# Side-chain chemistry at a binding site on FtsE

How does a small protein cover a surface that mixes greasy side chains, charged groups and backbone in need of hydrogen bonds? That is the problem at this site on FtsE, a cell division transporter ATP-binding protein from Bacteroidota. The binder is a 74-residue minibinder. All structures and binding outcomes here come from computation, and none has been measured.

Target sequence: MSNAILELKNASIFQGESLVLSDVNVEINKGGEFVYLIGKTGTGKSSFMKTLYGDLPLTKGEGHIVDFNLKTLKEKEIPFLRRKLGVVFQDFKLLPDRTINDNLIFVLKATGWKVKAEMNTRVEEVLNKVDMKTKGFKYPHELSGGEQQRVAIARALLNNPELILADELPVI

Starting binder: MSLDEFSRPRAVIFLFFREDGTITVKRFEVSNLSELLRLLEEFLREEGRKVPEDTLSLAKIFFKDRYTALIEVS

Predicted complex (target, then binder):
């Protein structure tokens, strides 16, 4: 078992039949390594992230993420992979028909939490981490873009992920 | 950004996505958020971009709890 939380060896990533990334070798280790993906639009950053999230299969080379084999990843395994990941995607949509608290509770329920008091405590914890503790009663339209970003970060932390995947952060 | 120093150096890795479909990897250690900001400014300027004013807000949150994170900068 390697110390890597993400490892790609001679991995090539296709979108359909189009080769997007060729012969990729990347190793990210456990223990808080902080990684920035830099490059122009269209150089494969999104395809790379989709592969890690289980949206795009890895068909050539070898790859492991949070102890899952990307080459042999089965559809039934994807929910378990995603439970180990926290995601902060640019096109995140908060549910507009409910408060921030209820948005986060929805995620906890969907990921198997059952006890209301525990869910409320966890929601308060993650909102505090992003300086949004007093805003849980608000609806998404009542938040600035920066505040919505903080909620998206809090949502990503709910299930104590092993690895965070984030795309471009908004500029105020 | 009020947080200026880490308890120990943090590993920071840049994955440069090239137009030819390859990835170049550069590894650094940073001791504070100011050092991280300087690296980001350098590499984003080379890509013709400025570092957004609140780019480090994610780093501040995730570095505090030592989360491993991959961040796409477009």

Each mutant is built from, and compared with, the best design so far, called the incumbent.

## 1. I13V+I71A

What happens when isoleucines in the binder's first and third strands both shrink? Predicted affinity is essentially unchanged, and the incumbent stays. Binder Val13 gives up target Glu33 but still meets Ile28 and Val35, while binder Ala71 still touches target Phe34 and Tyr36. Both keep their backbone hydrogen bonds, which may explain why smaller nonpolar groups suffice.

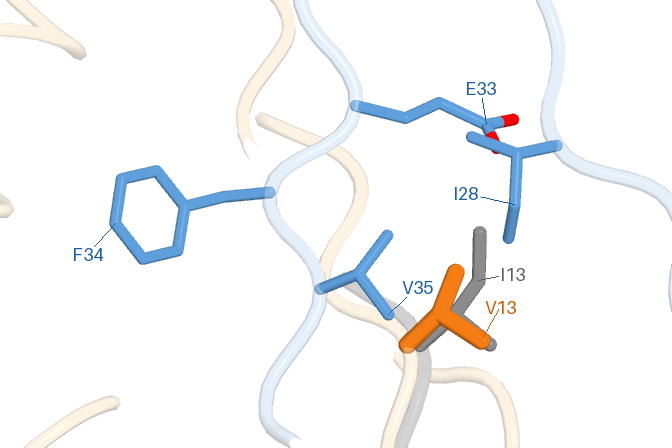
I13V beside target Ile28, Glu33, Phe34 and Val35, with the old side chain gray, the new one orange and target residues blue. The close-ups each come from a single predicted structure, whose polar contacts are dashed; the description keeps to bonds found in a majority of the models.

## 2. F17V

What does replacing a first-strand phenylalanine with valine do? Predicted affinity holds level, so the incumbent remains. Binder Val17 retains target Leu37, Thr43 and Lys45 and its backbone bond to Ile38, but cannot match the ring's reach to Leu21, Gly44 and Phe48. Those extra contacts appear dispensable.

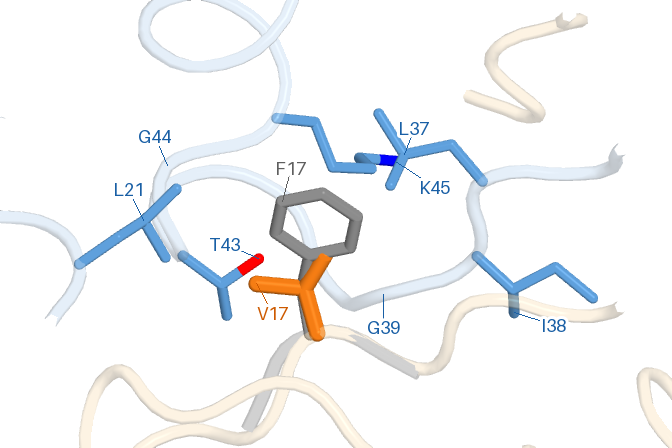
F17V with target Leu21, Leu37, Ile38, Thr43 and Lys45.

## 3. L15Y

How does tyrosine compare with leucine in the middle of the first strand? No real change in affinity is expected, and the mutant is set aside. Binder Tyr15 keeps target Val26, Val35 and Leu37, loses Phe48 and hydrogen-bonds to the backbone of Glu27. Binder Arg27 loses its own bond to that backbone, so the exchange may simply balance out.

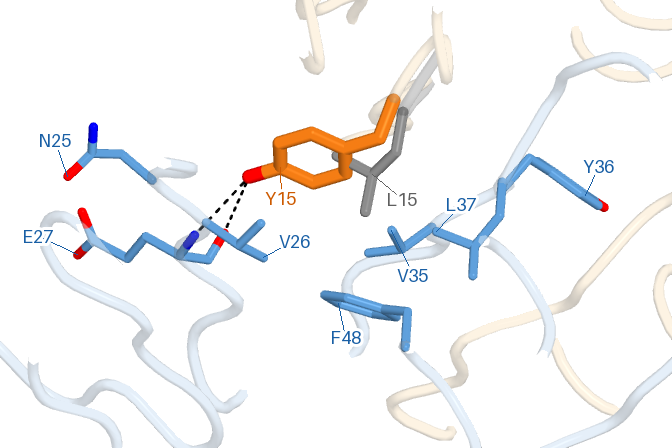
L15Y with target Val26, Glu27, Val35, Leu37 and Phe48.

## 4. A11L

What follows from a bulkier side chain at the start of that strand? Predicted affinity barely moves, and the incumbent stands. Like alanine, binder Leu11 touches target Glu33 and pairs with the backbone of Phe34, so its added carbons find no new partner. Binder Arg27's salt bridge to target Glu33 disappears without evident cost.

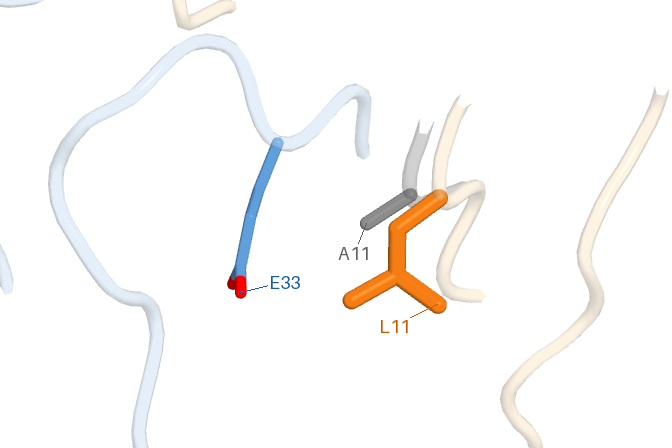
A11L next to target Glu33.

## 5. F16L+G21S

What comes of pairing leucine in the first strand with serine in the second? The substitutions are expected to leave affinity about the same, and neither is kept. Binder Leu16 covers target Ile38 as phenylalanine does, suggesting that aromaticity is optional. Binder Ser21 preserves the backbone pairing with target Ser22 and adds a hydrogen bond to the backbone of Val20, with no net benefit to the pair.

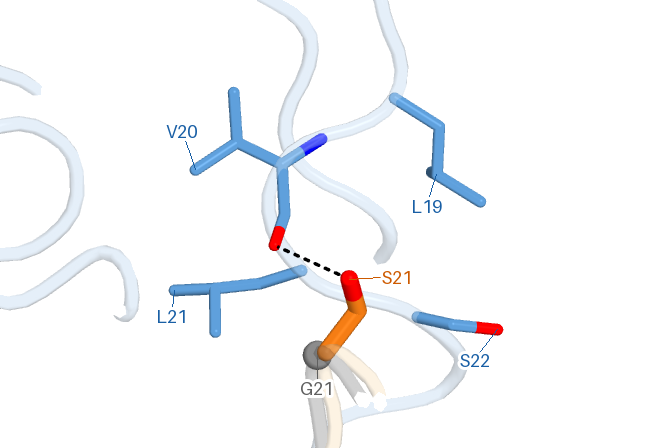
G21S with target Leu19, Val20, Leu21 and Ser22.

## 6. F14W+A59H

How do larger side chains fare in the first strand and third helix? Predicted affinity stays where it is, as does the incumbent. Binder Trp14 inherits phenylalanine's contacts with target Tyr36 and Ile38. Binder His59 remains against target Phe34 and adds a hydrogen bond to Tyr36, while binder Leu36 moves from that tyrosine to Phe34. The aromatic patch seems to absorb the bulk through rearrangement.

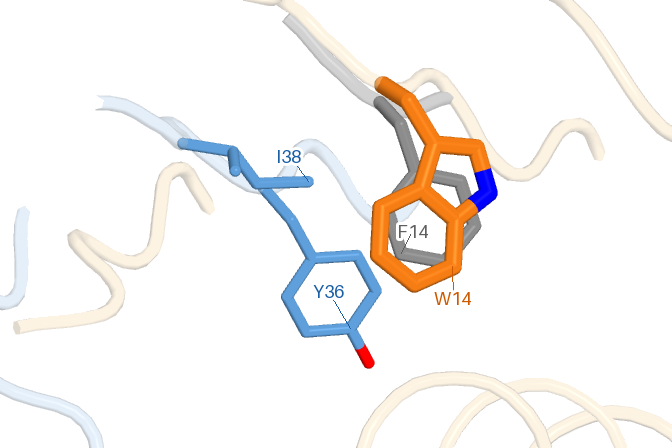
F14W with target Tyr36 and Ile38.

## 7. I71F

What is the effect of an aromatic ring in the third strand? Predicted affinity is comparable, and the incumbent is retained. Binder Phe71 keeps isoleucine's contacts with target Phe34 and Tyr36 and extends to Ala166 and Leu169. Taken with mutant 1, this suggests that the position accepts nonpolar groups of quite different sizes.

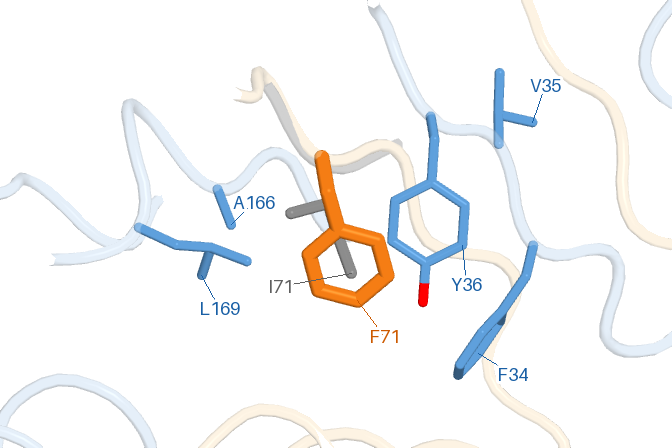
I71F with target Phe34, Tyr36, Ala166 and Leu169.

## 8. F17V+A69I

What if the valine from mutant 2 is joined by a third-strand isoleucine? Affinity is expected to be little altered, so neither carries forward. Binder Val17 again loses target Leu21, Gly44 and Phe48. Binder Ile69 has the same partners as alanine, touching target Phe34 and Ile164 and pairing with the backbone of Glu33 and Val35. Since F17V alone is neutral, A69I probably changes little too.

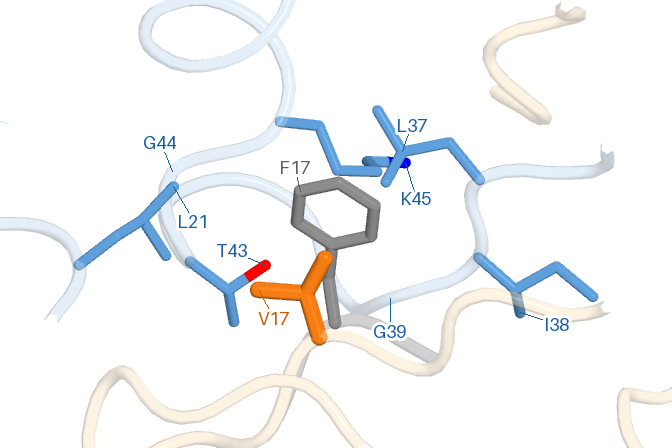
F17V with target Leu21, Leu37, Gly44 and Lys45.

## 9. L40F+T68S

How does the design respond to phenylalanine in the second helix and serine in the third strand? Predicted affinity falls, and the incumbent stays. Binder Phe40 meets target Tyr36, as leucine does. Binder Ser68 gains a hydrogen bond to the backbone of target Glu33 but loses threonine's close fit against Glu33 and Leu163. The missing methyl group could be responsible, or the new ring could crowd its neighbours, since binder Leu36 loses target Tyr36. This mutant cannot separate the two.

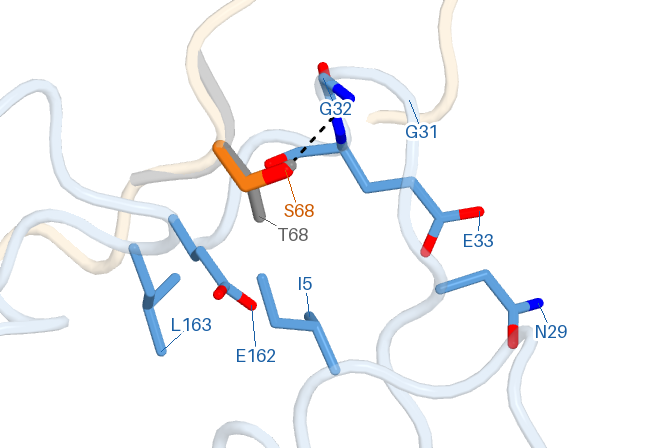
T68S with target Gly32, Glu33 and Leu163.

## 10. Y67P

What does proline do in the loop before the third strand? The substitution is expected to reduce affinity and is discarded. Binder Tyr67 spans target Leu157 and Ile164, whereas Pro67 reaches only Ile164. Uncovering a hydrophobic side chain is a plausible cost, although proline's restricted backbone may also contribute.

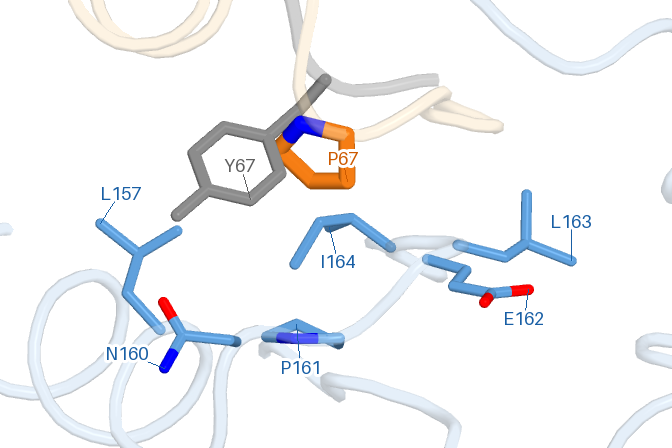
Y67P with target Leu157, Leu163 and Ile164.

## 11. I13V+V73G

What results from combining the first-strand valine with glycine near the C-terminus? Predicted affinity rises, and this mutant becomes the incumbent. Binder Val13 behaves as in mutant 1. Binder Gly73 gives up valine's contacts with target Tyr36 and Ile38 but keeps the backbone bond to Leu37. Meanwhile, target Glu168 gains a salt bridge with binder Arg49 and a contact with binder Pro52. A more flexible tail might let this region settle, but neither substitution is tested alone, so the credit belongs to the pair.

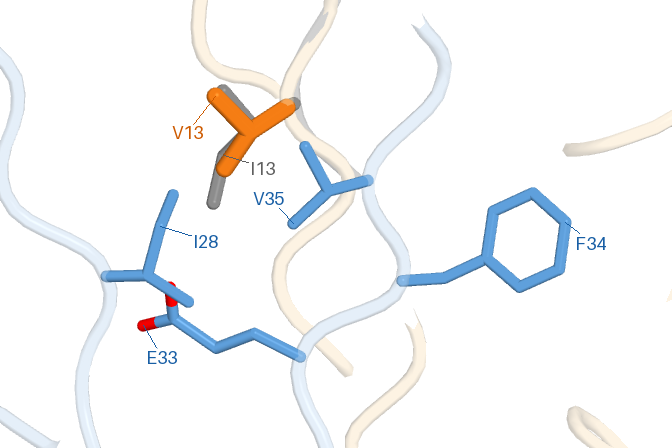
I13V with target Ile28, Glu33, Phe34 and Val35.

## 12. R10D+E47K

What happens when charges are reversed in the loop before the first strand and in the second helix? Predicted affinity shows no clear change, leaving the incumbent in place. Binder Asp10 still touches target Gly32 but lacks arginine's hydrogen bond to its backbone, while binder Ala11 gains a backbone bond there. Binder Lys47 lets go of target Ile38. Neither original residue forms a salt bridge with the target, which may explain the tolerance.

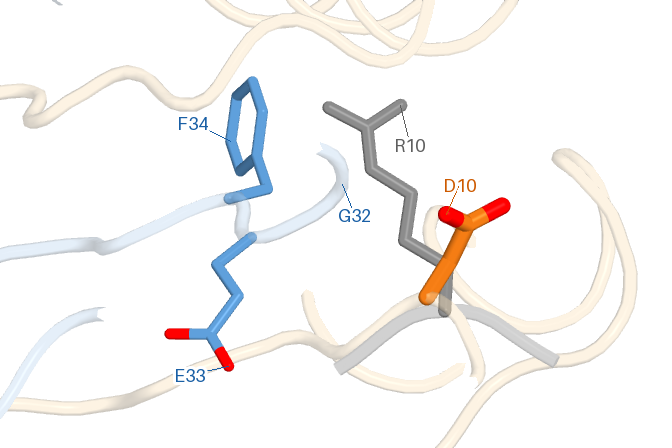
R10D with target Gly32, Glu33 and Phe34.

## 13. I71H

How does histidine compare with isoleucine in the third strand? Predicted affinity falls sharply, and the incumbent remains. The binder sits differently, and its His71 makes no lasting contact, losing target Phe34 and Tyr36 along with the backbone bonds to Val35 and Leu37. Size is an unlikely cause, since alanine and phenylalanine are both accepted in the starting design. More likely, a polar imidazole is costly to bury in this nonpolar spot.

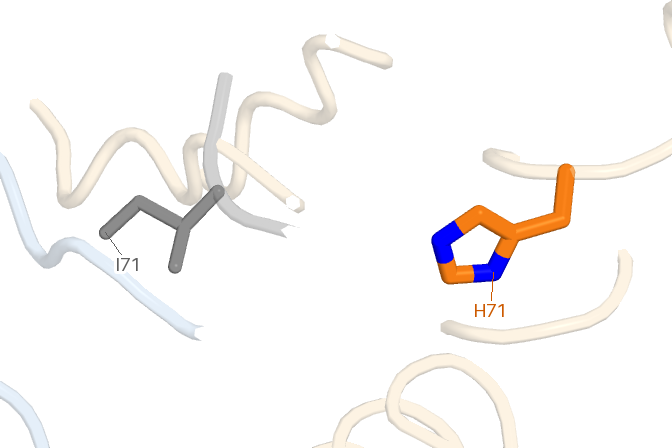
I71H, with the old binder laid onto the new pose and no target residue near enough to draw.

## 14. R27P

What is the consequence of proline in the second strand? The substitution is expected to reduce affinity greatly and is not kept. Binder Arg27 hydrogen-bonds to the backbone of target Glu27 and forms a salt bridge with Glu33. Pro27 holds neither, and the binder changes position. Mutants 3 and 4 each lose one of these interactions without a predicted penalty, so the likelier cause is losing both together, or strand distortion by proline, which has no backbone NH.

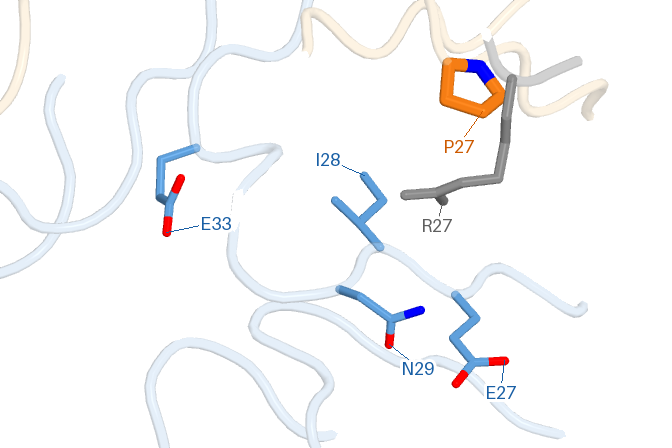
R27P with target Glu27, Ile28, Asn29 and Glu33.

## 15. D54E

What does lengthening an acidic side chain in the third helix do? The substitution is expected to enhance affinity, and the mutant becomes the incumbent. Binder Glu54 touches target Gln149, as aspartate does, and now hydrogen-bonds to it through its own backbone. Binder Leu40 also gains target Phe34. The charge is unchanged, so glutamate's greater reach or helix preference may be seating the helix better.

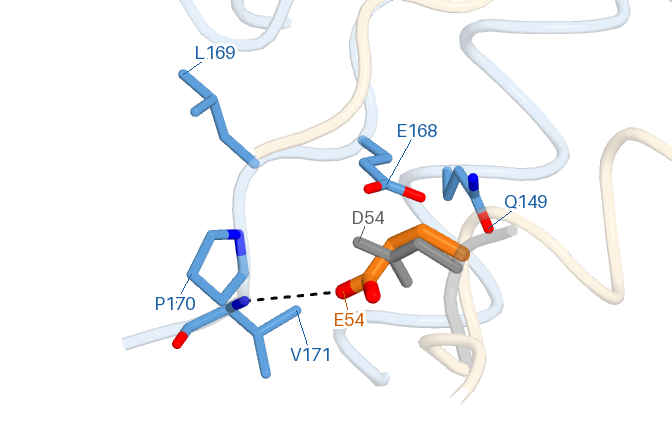
D54E with target Gln149, Glu168, Leu169 and Pro170.

## What this target wants

The best design overall is mutant 15, which carries I13V+D54E+V73G. It has a confidently modelled interface and higher predicted affinity than the start.

Final binder: MSLDEFSRPRAVVFLFFREDGTITVKRFEVSNLSELLRLLEEFLREEGRKVPEETLSLAKIFFKDRYTALIEGS

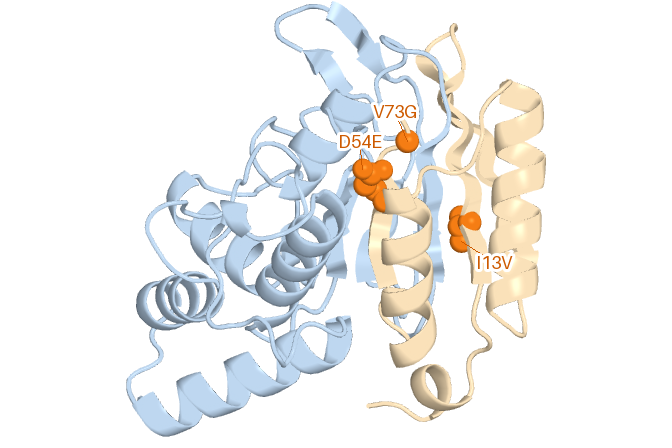
The final complex, with the target pale blue, the binder pale orange and side chains that differ from the start shown as orange spheres.

The predictions favor a binder anchored by backbone pairing. Its first strand runs along the target from Gly32 to Ile38, and its third strand joins that same stretch to target Ile164 and Ala166. Nonpolar side chains at binder positions 13 to 17, 69 and 71 line this core, with latitude in size. Binder Leu70, Leu58, Ile61 and Phe62 add further hydrophobic cover, though none is varied here.

Around the core, the models favor binder Tyr67 over target Leu157 and Ile164, Arg27 beside target Glu27 and Glu33, and Glu54 at target Gln149. They also prefer Gly73 together with Val13, and Thr68 together with Leu40.

The changes they disfavor most are histidine at binder position 71 and proline at 27, followed by proline at 67 and the L40F+T68S pair. Extra bulk or an added hydrogen bond does not by itself guarantee a predicted gain.